Designing a minibinder against the ribosomal silencing factor RsfS

The target is bacterial RsfS: MSKTVLKNLDLIAQTIYDKKGFNILALDVRDFSTMTDFYVIAEGNIDRHVKSIAKTIEEVMTLGGDELLHIEGIKAPDWLVMDYGEIIIHLFIPELRERYALEQLWQQAKIVDLHINVKEN

The starting binder has 67 residues: DDAIRGALEFLESTDYTSLFMVRIIIEIVEYMLMVLDERGDEEDDDLKEELEEFLEELQEAEEEMSQ

Computed backbone of the complex, before any changes:
């Protein structure tokens, strides 16, 4: 297990949280995925918020030396996927996650403990 | 309504023009089939057949795009 991958999971999660993304989940999918080792799943309020979160993730990851391999959005985007090789990030608007119960589809995957700083009010 | 049927309808409406997106959708459909198999509900037989047909279409698209 690469320490860089675990560090990047935390970095991605922290970035999403700082941008007011929510329902952040990291999954170990190595037992069933042929495309990646980990998923990060999170929500933004609307398509513009999802896009803003993705842009900030890309900026932060590039500064850390990780190149985005592929990014693709569905609709405007209501669903946006970012590929970093060992990590694939799924960002949704709430209507898609609620209507399609997408996090329930992956609930059998092993949850990865994320270490992010949560600011108190 | 069943969340998997709703997801299938959404995924079938997706304009997937890239090999990357086809592969993402294939993994989701395969995972949906695994969930239905674990439920073991005969009411899901038609939905499983629809997912299997969609999976075949995706796999053909994947093979064509990867040449």

The target site includes strand residues H70, E72, I74, W79, V81 and D83, a loop from F32 to M35, and a partly helical stretch from L96 to W106. The binder meets it mainly with its first two helices. All structures and binding outcomes here are computed, not measured. Each variant is made from the best design so far, called the parent.

1. Do A to P at position 3, G to P at position 6 and I to L at position 24 improve predicted binding? Result: Yes, and this variant becomes the parent. In helix 1, where A3 and G6 only graze the target, P3 meets target Q104 and L105, and P6 meets Y100. In helix 2, L24 keeps target M35 but gives up W79 and I88. The proline rings may add useful nonpolar surface, though no mutation can be credited alone.

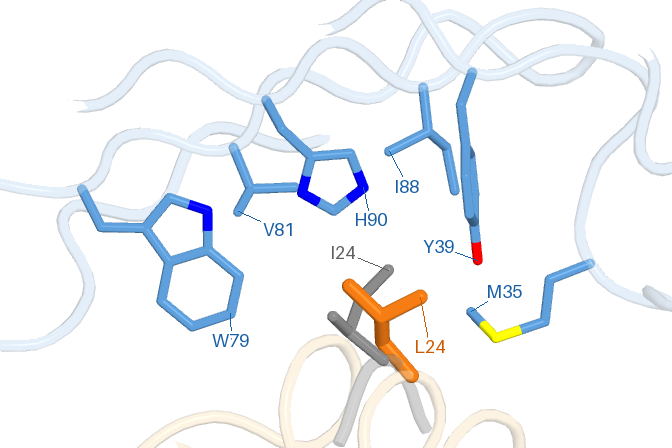
I to L at position 24, with the old side chain gray, the new one orange and target residues, including M35, W79 and I88, blue. Here and below, any dashes link polar atoms that lie close in one sampled model; the text goes by what most predictions agree on, which may be fewer bonds.

2. Which is predicted to bind more tightly, the parent or a variant with L to E at position 11? Result: The parent, by far. L11 in helix 1 rests against target W79, whereas glutamate finds no lasting partner. A new salt bridge from binder E9 to target R99 does not compensate, suggesting that W79 needs a nonpolar neighbor.

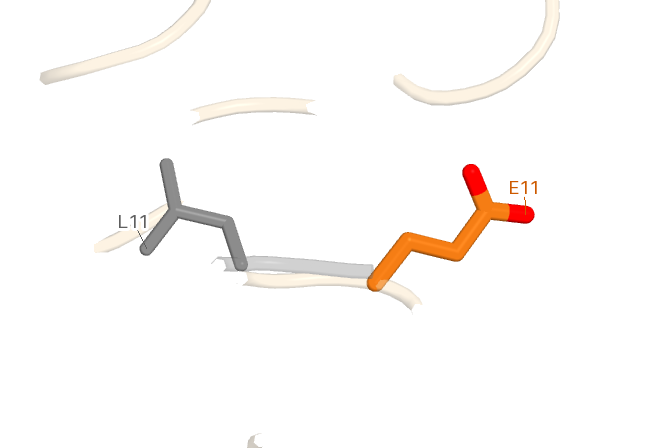
L to E at position 11, with the old binder laid onto the new pose and no target residue near enough to draw.

3. Do T to N at position 17 and E to A at position 49 help or harm modelled binding? Result: Neither, really, so the parent stays. These loop and helix 3 positions have no stable target contact before or after, which probably explains the tie.

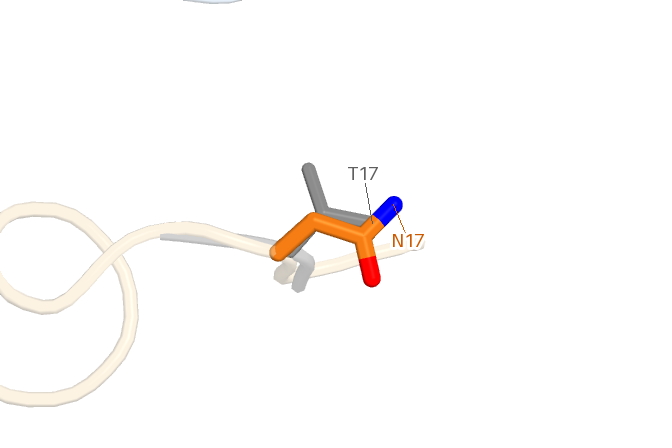
T to N at position 17, with no target residue near enough to draw.

4. Does M to W at position 32 improve predicted binding? Result: No, it makes it worse. Both side chains reach from helix 2 to target L105, so the contacts leave the loss unexplained. A rigid indole may fit less easily than flexible methionine.

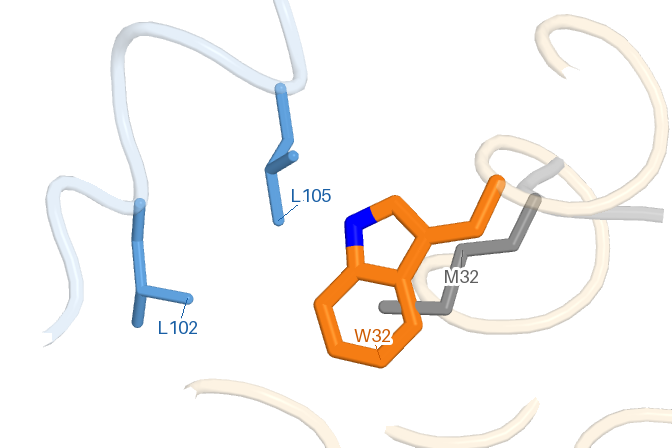
M to W at position 32, beside target L102 and L105.

5. Compare the parent with a variant carrying A to F at position 7 and F to W at position 20: which is expected to bind more tightly? Result: The variant, which becomes the parent. A7 touches only target L105, while F7 also reaches W79, Y100 and L102. W20 keeps phenylalanine's neighbors and adds a hydrogen bond to target D83, which its indole NH makes possible. Either mutation, or both, could supply the gain.

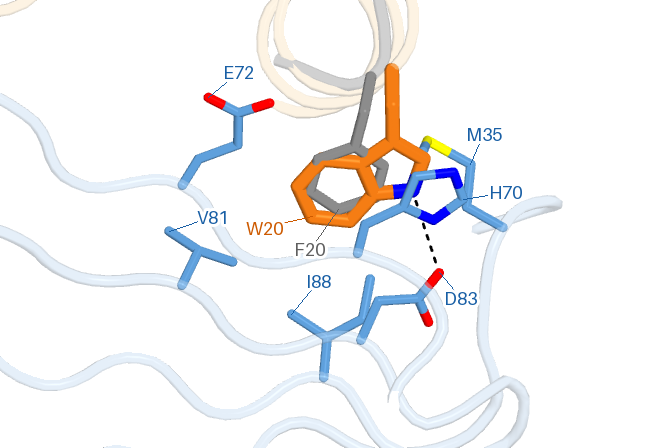
F to W at position 20, among target M35, H70, E72, V81, D83 and I88.

6. Does F to Y at position 7 help or harm predicted binding? Result: It harms it. Tyrosine hydrogen-bonds to the backbone of target Y100 but leaves W79 and L102. The pose shifts, and binder P3 loses target Q104 and L105. Accommodating the hydroxyl seems to cost nonpolar packing.

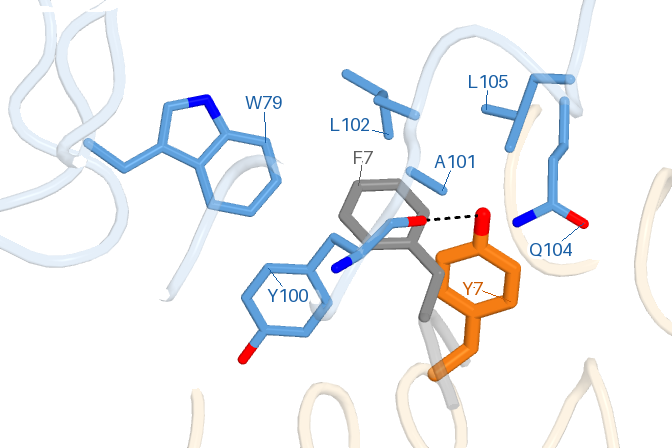
F to Y at position 7, near target W79, Y100, L102 and L105.

7. Does E to D at position 27 improve computed binding? Result: Yes, and D27 is carried forward. The shorter acid keeps hydrogen bonds to target S33 and T34 but loses one to the M35 backbone, while binder F7 leaves target W79. These contacts do not explain the gain; perhaps the less flexible aspartate is easier to hold against the loop.

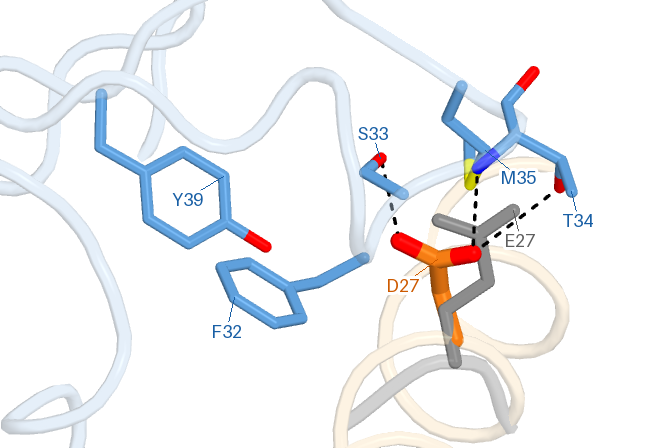
E to D at position 27, beside target S33, T34 and M35.

8. Which has the tighter predicted binding, the parent or a variant with F to Q at position 7, D to G at position 27 and Y to W at position 31? Result: The parent, by a wide margin. Q7 hydrogen-bonds to the target backbone but loses target L102. G27 lets go of the target loop, and W31 lacks tyrosine's hydrogen bonds to the backbone of target L105 and Q108. Any of these losses may contribute.

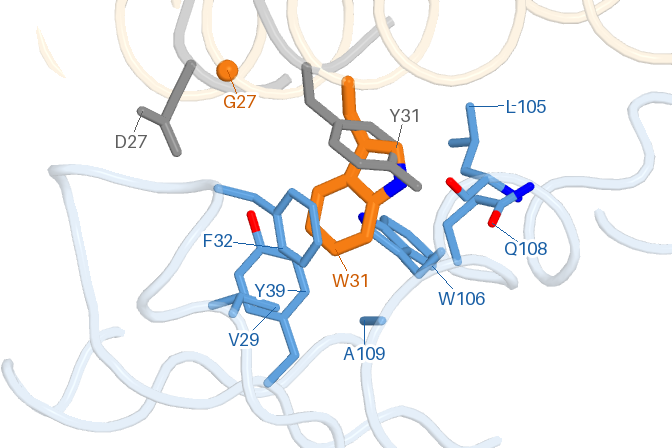
Y to W at position 31 and D to G at position 27, with target V29, F32, W106 and A109.

9. Do S to E at position 13 and W to F at position 20 help or harm modelled binding? Result: They harm it. S13 hydrogen-bonds to target K75, which glutamate only brushes despite its opposite charge. F20 cannot hydrogen-bond to target D83, and binder I25 leaves target W79. The two mutations' effects cannot be separated.

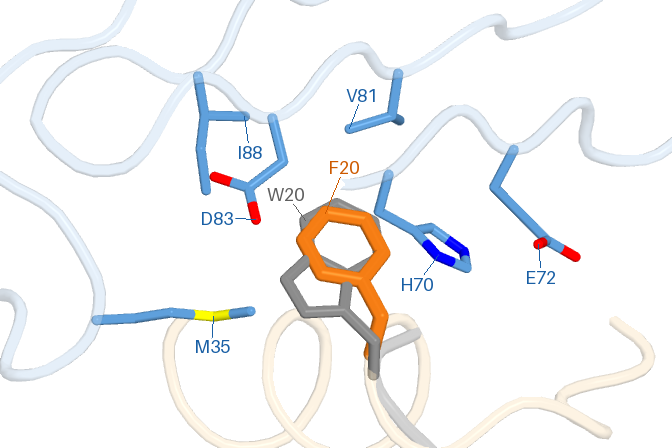
W to F at position 20, near target H70, V81 and D83.

10. Do T to Y at position 14 and W to F at position 20 improve predicted binding? Result: No, they are roughly neutral, and the parent stays. Position 14 trades target I74 for W79. The hydrogen bonds to target D83 and K75 vanish again, so neither appears essential, although the new aromatic contact may offset their loss.

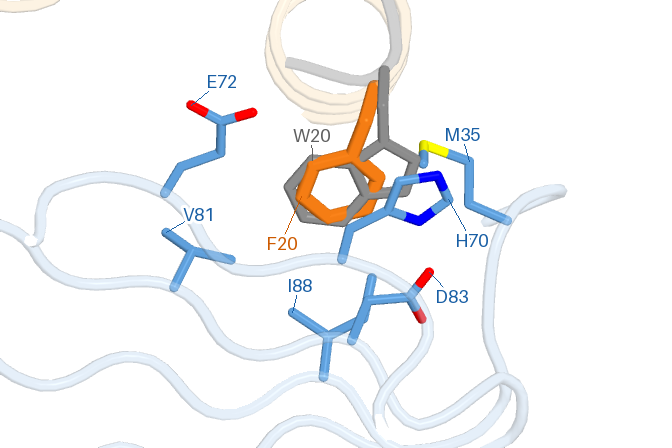
W to F at position 20, near target M35, E72 and D83.

11. Compare I to V at position 28 with the parent: which is expected to bind more tightly? Result: The parent. Both residues touch target W106, but valine is one carbon smaller and may fill the space less snugly.

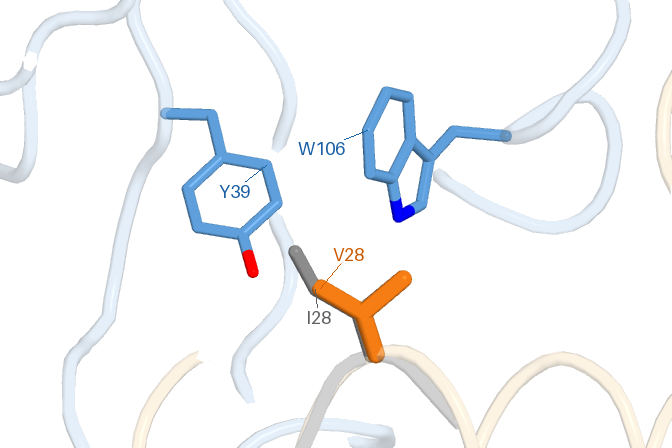
I to V at position 28, beside target Y39 and W106.

12. Does F to I at position 10 help or harm computed binding? Result: It harms it. Phenylalanine spans target K75, W79, L96 and Y100, while isoleucine reaches only W79 and L96. Binder S13 also loses its bond to target K75. A broad ring apparently covers this patch better.

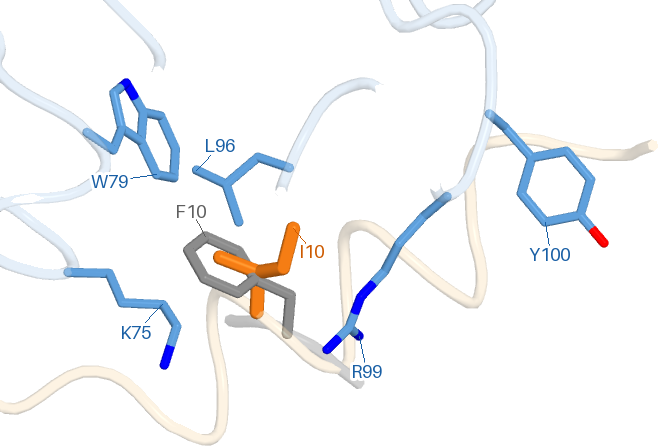
F to I at position 10, among target K75, W79, L96 and Y100.

13. Does L to V at position 24 improve predicted binding? Result: No, it weakens it. Valine keeps target M35 but loses V81, probably because it is too short. Binder W20 and I25 also part from target I88 and W79, respectively.

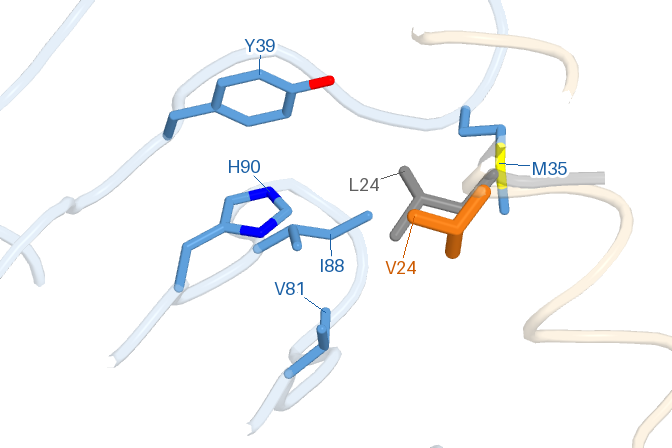
L to V at position 24, near target M35, V81 and I88.

14. Which is modelled to bind more tightly, the parent or a variant with P to T at position 6 and F to M at position 7? Result: The parent. Both positions lose target Y100, and M7 exchanges target L102 for W79. Uncovering that tyrosine plausibly hurts, though neither mutation is tested alone.

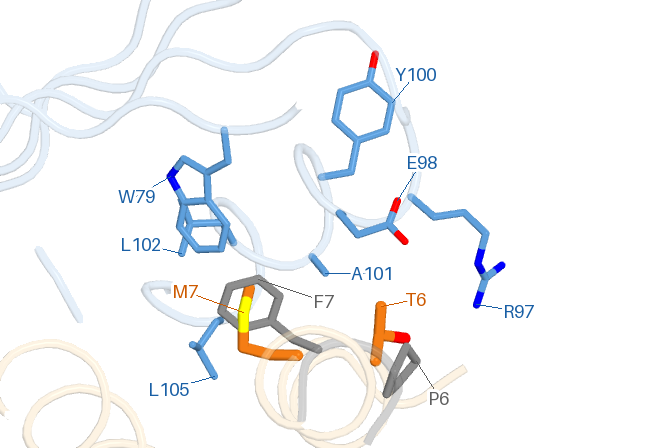
F to M at position 7 and P to T at position 6, with target W79, Y100, L102 and L105.

15. Do F to I at position 7, F to Y at position 10 and D to S at position 27 help or harm predicted binding? Result: They harm it. Y10 adds hydrogen bonds to target D78 and the I74 backbone. However, I7 loses target Y100, and S27 drops the bonds to target S33 and T34. The losses seem to outweigh the additions.

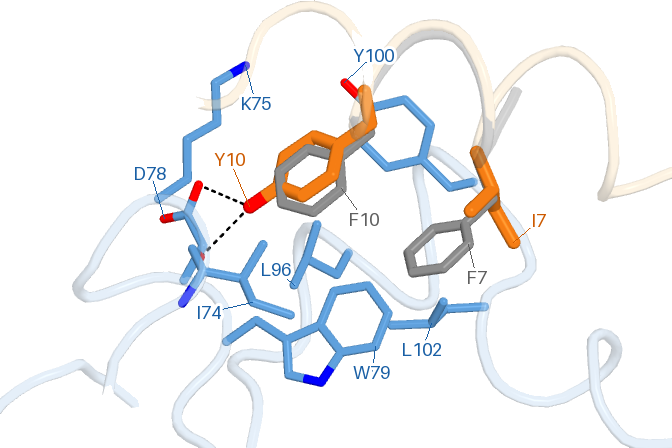
F to Y at position 10 and F to I at position 7, with target I74, D78, W79 and Y100.

16. Do F to V at position 10, M to S at position 21 and Y to S at position 31 improve computed binding? Result: No, they make it far worse. V10 loses target W79 and L96. S21 leaves target W79 and only skims E72 and I74, while S31 retains just target W106. Shrinking these side chains together probably strips away too much packing.

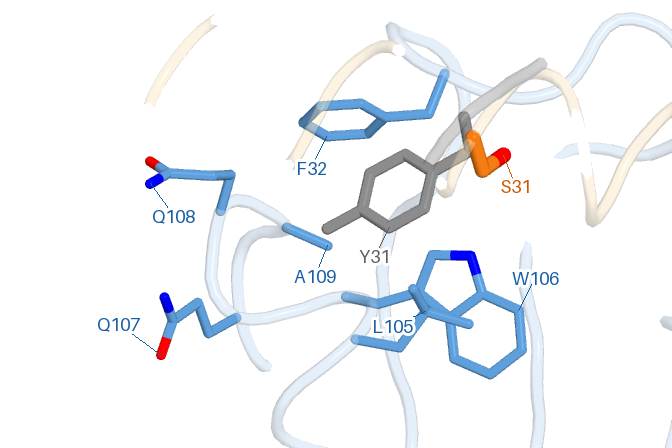
Y to S at position 31, near target F32, L105, W106 and Q108.

17. Compare E to A at position 56 with the parent: which is predicted to bind more tightly? Result: Neither; they look equivalent, and the parent stays. This helix 3 position has no lasting target contact with either side chain.

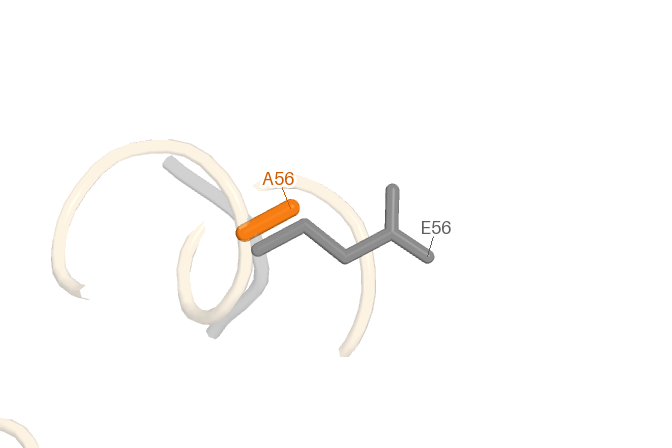
E to A at position 56, with no target residue near enough to draw.

The best design is variant 7, which carries the new residues P3, P6, F7, W20, L24 and D27. Its interface is confidently modelled, and its predicted binding is far better than the starting binder's.

Its sequence is: DDPIRPFLEFLESTDYTSLWMVRLIIDIVEYMLMVLDERGDEEDDDLKEELEEFLEELQEAEEEMSQ

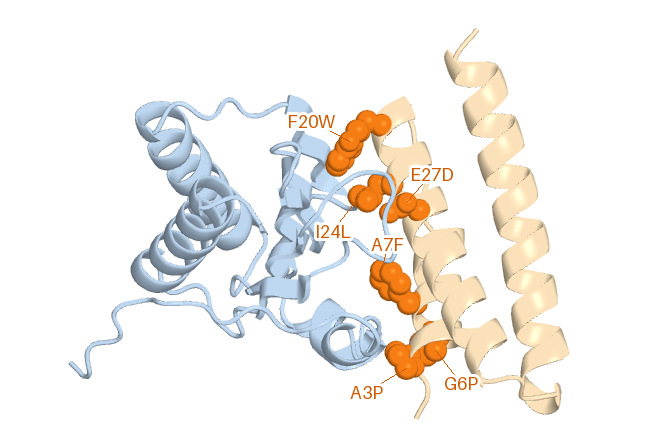
The final complex, with the target pale blue, the binder pale orange and side chains that differ from the start as orange spheres.

On binder helix 1, the predictions favor phenylalanine at positions 7 and 10 and leucine at 11, covering target W79, L96, Y100, L102 and L105. Prolines at 3 and 6 are supported only in combination. On helix 2, they favor aspartate at 27 for target S33 and T34, and well-fitted nonpolar side chains: leucine at 24, isoleucine at 28 and methionine at 32. Binder W20, M21 and Y31 also make broad contact, though none is tested alone.

The predictions argue against an acid at position 11, tyrosine at 7, tryptophan at 32 and smaller side chains at 10, 24 or 28. They also discourage trading close nonpolar packing for a new hydrogen bond or salt bridge.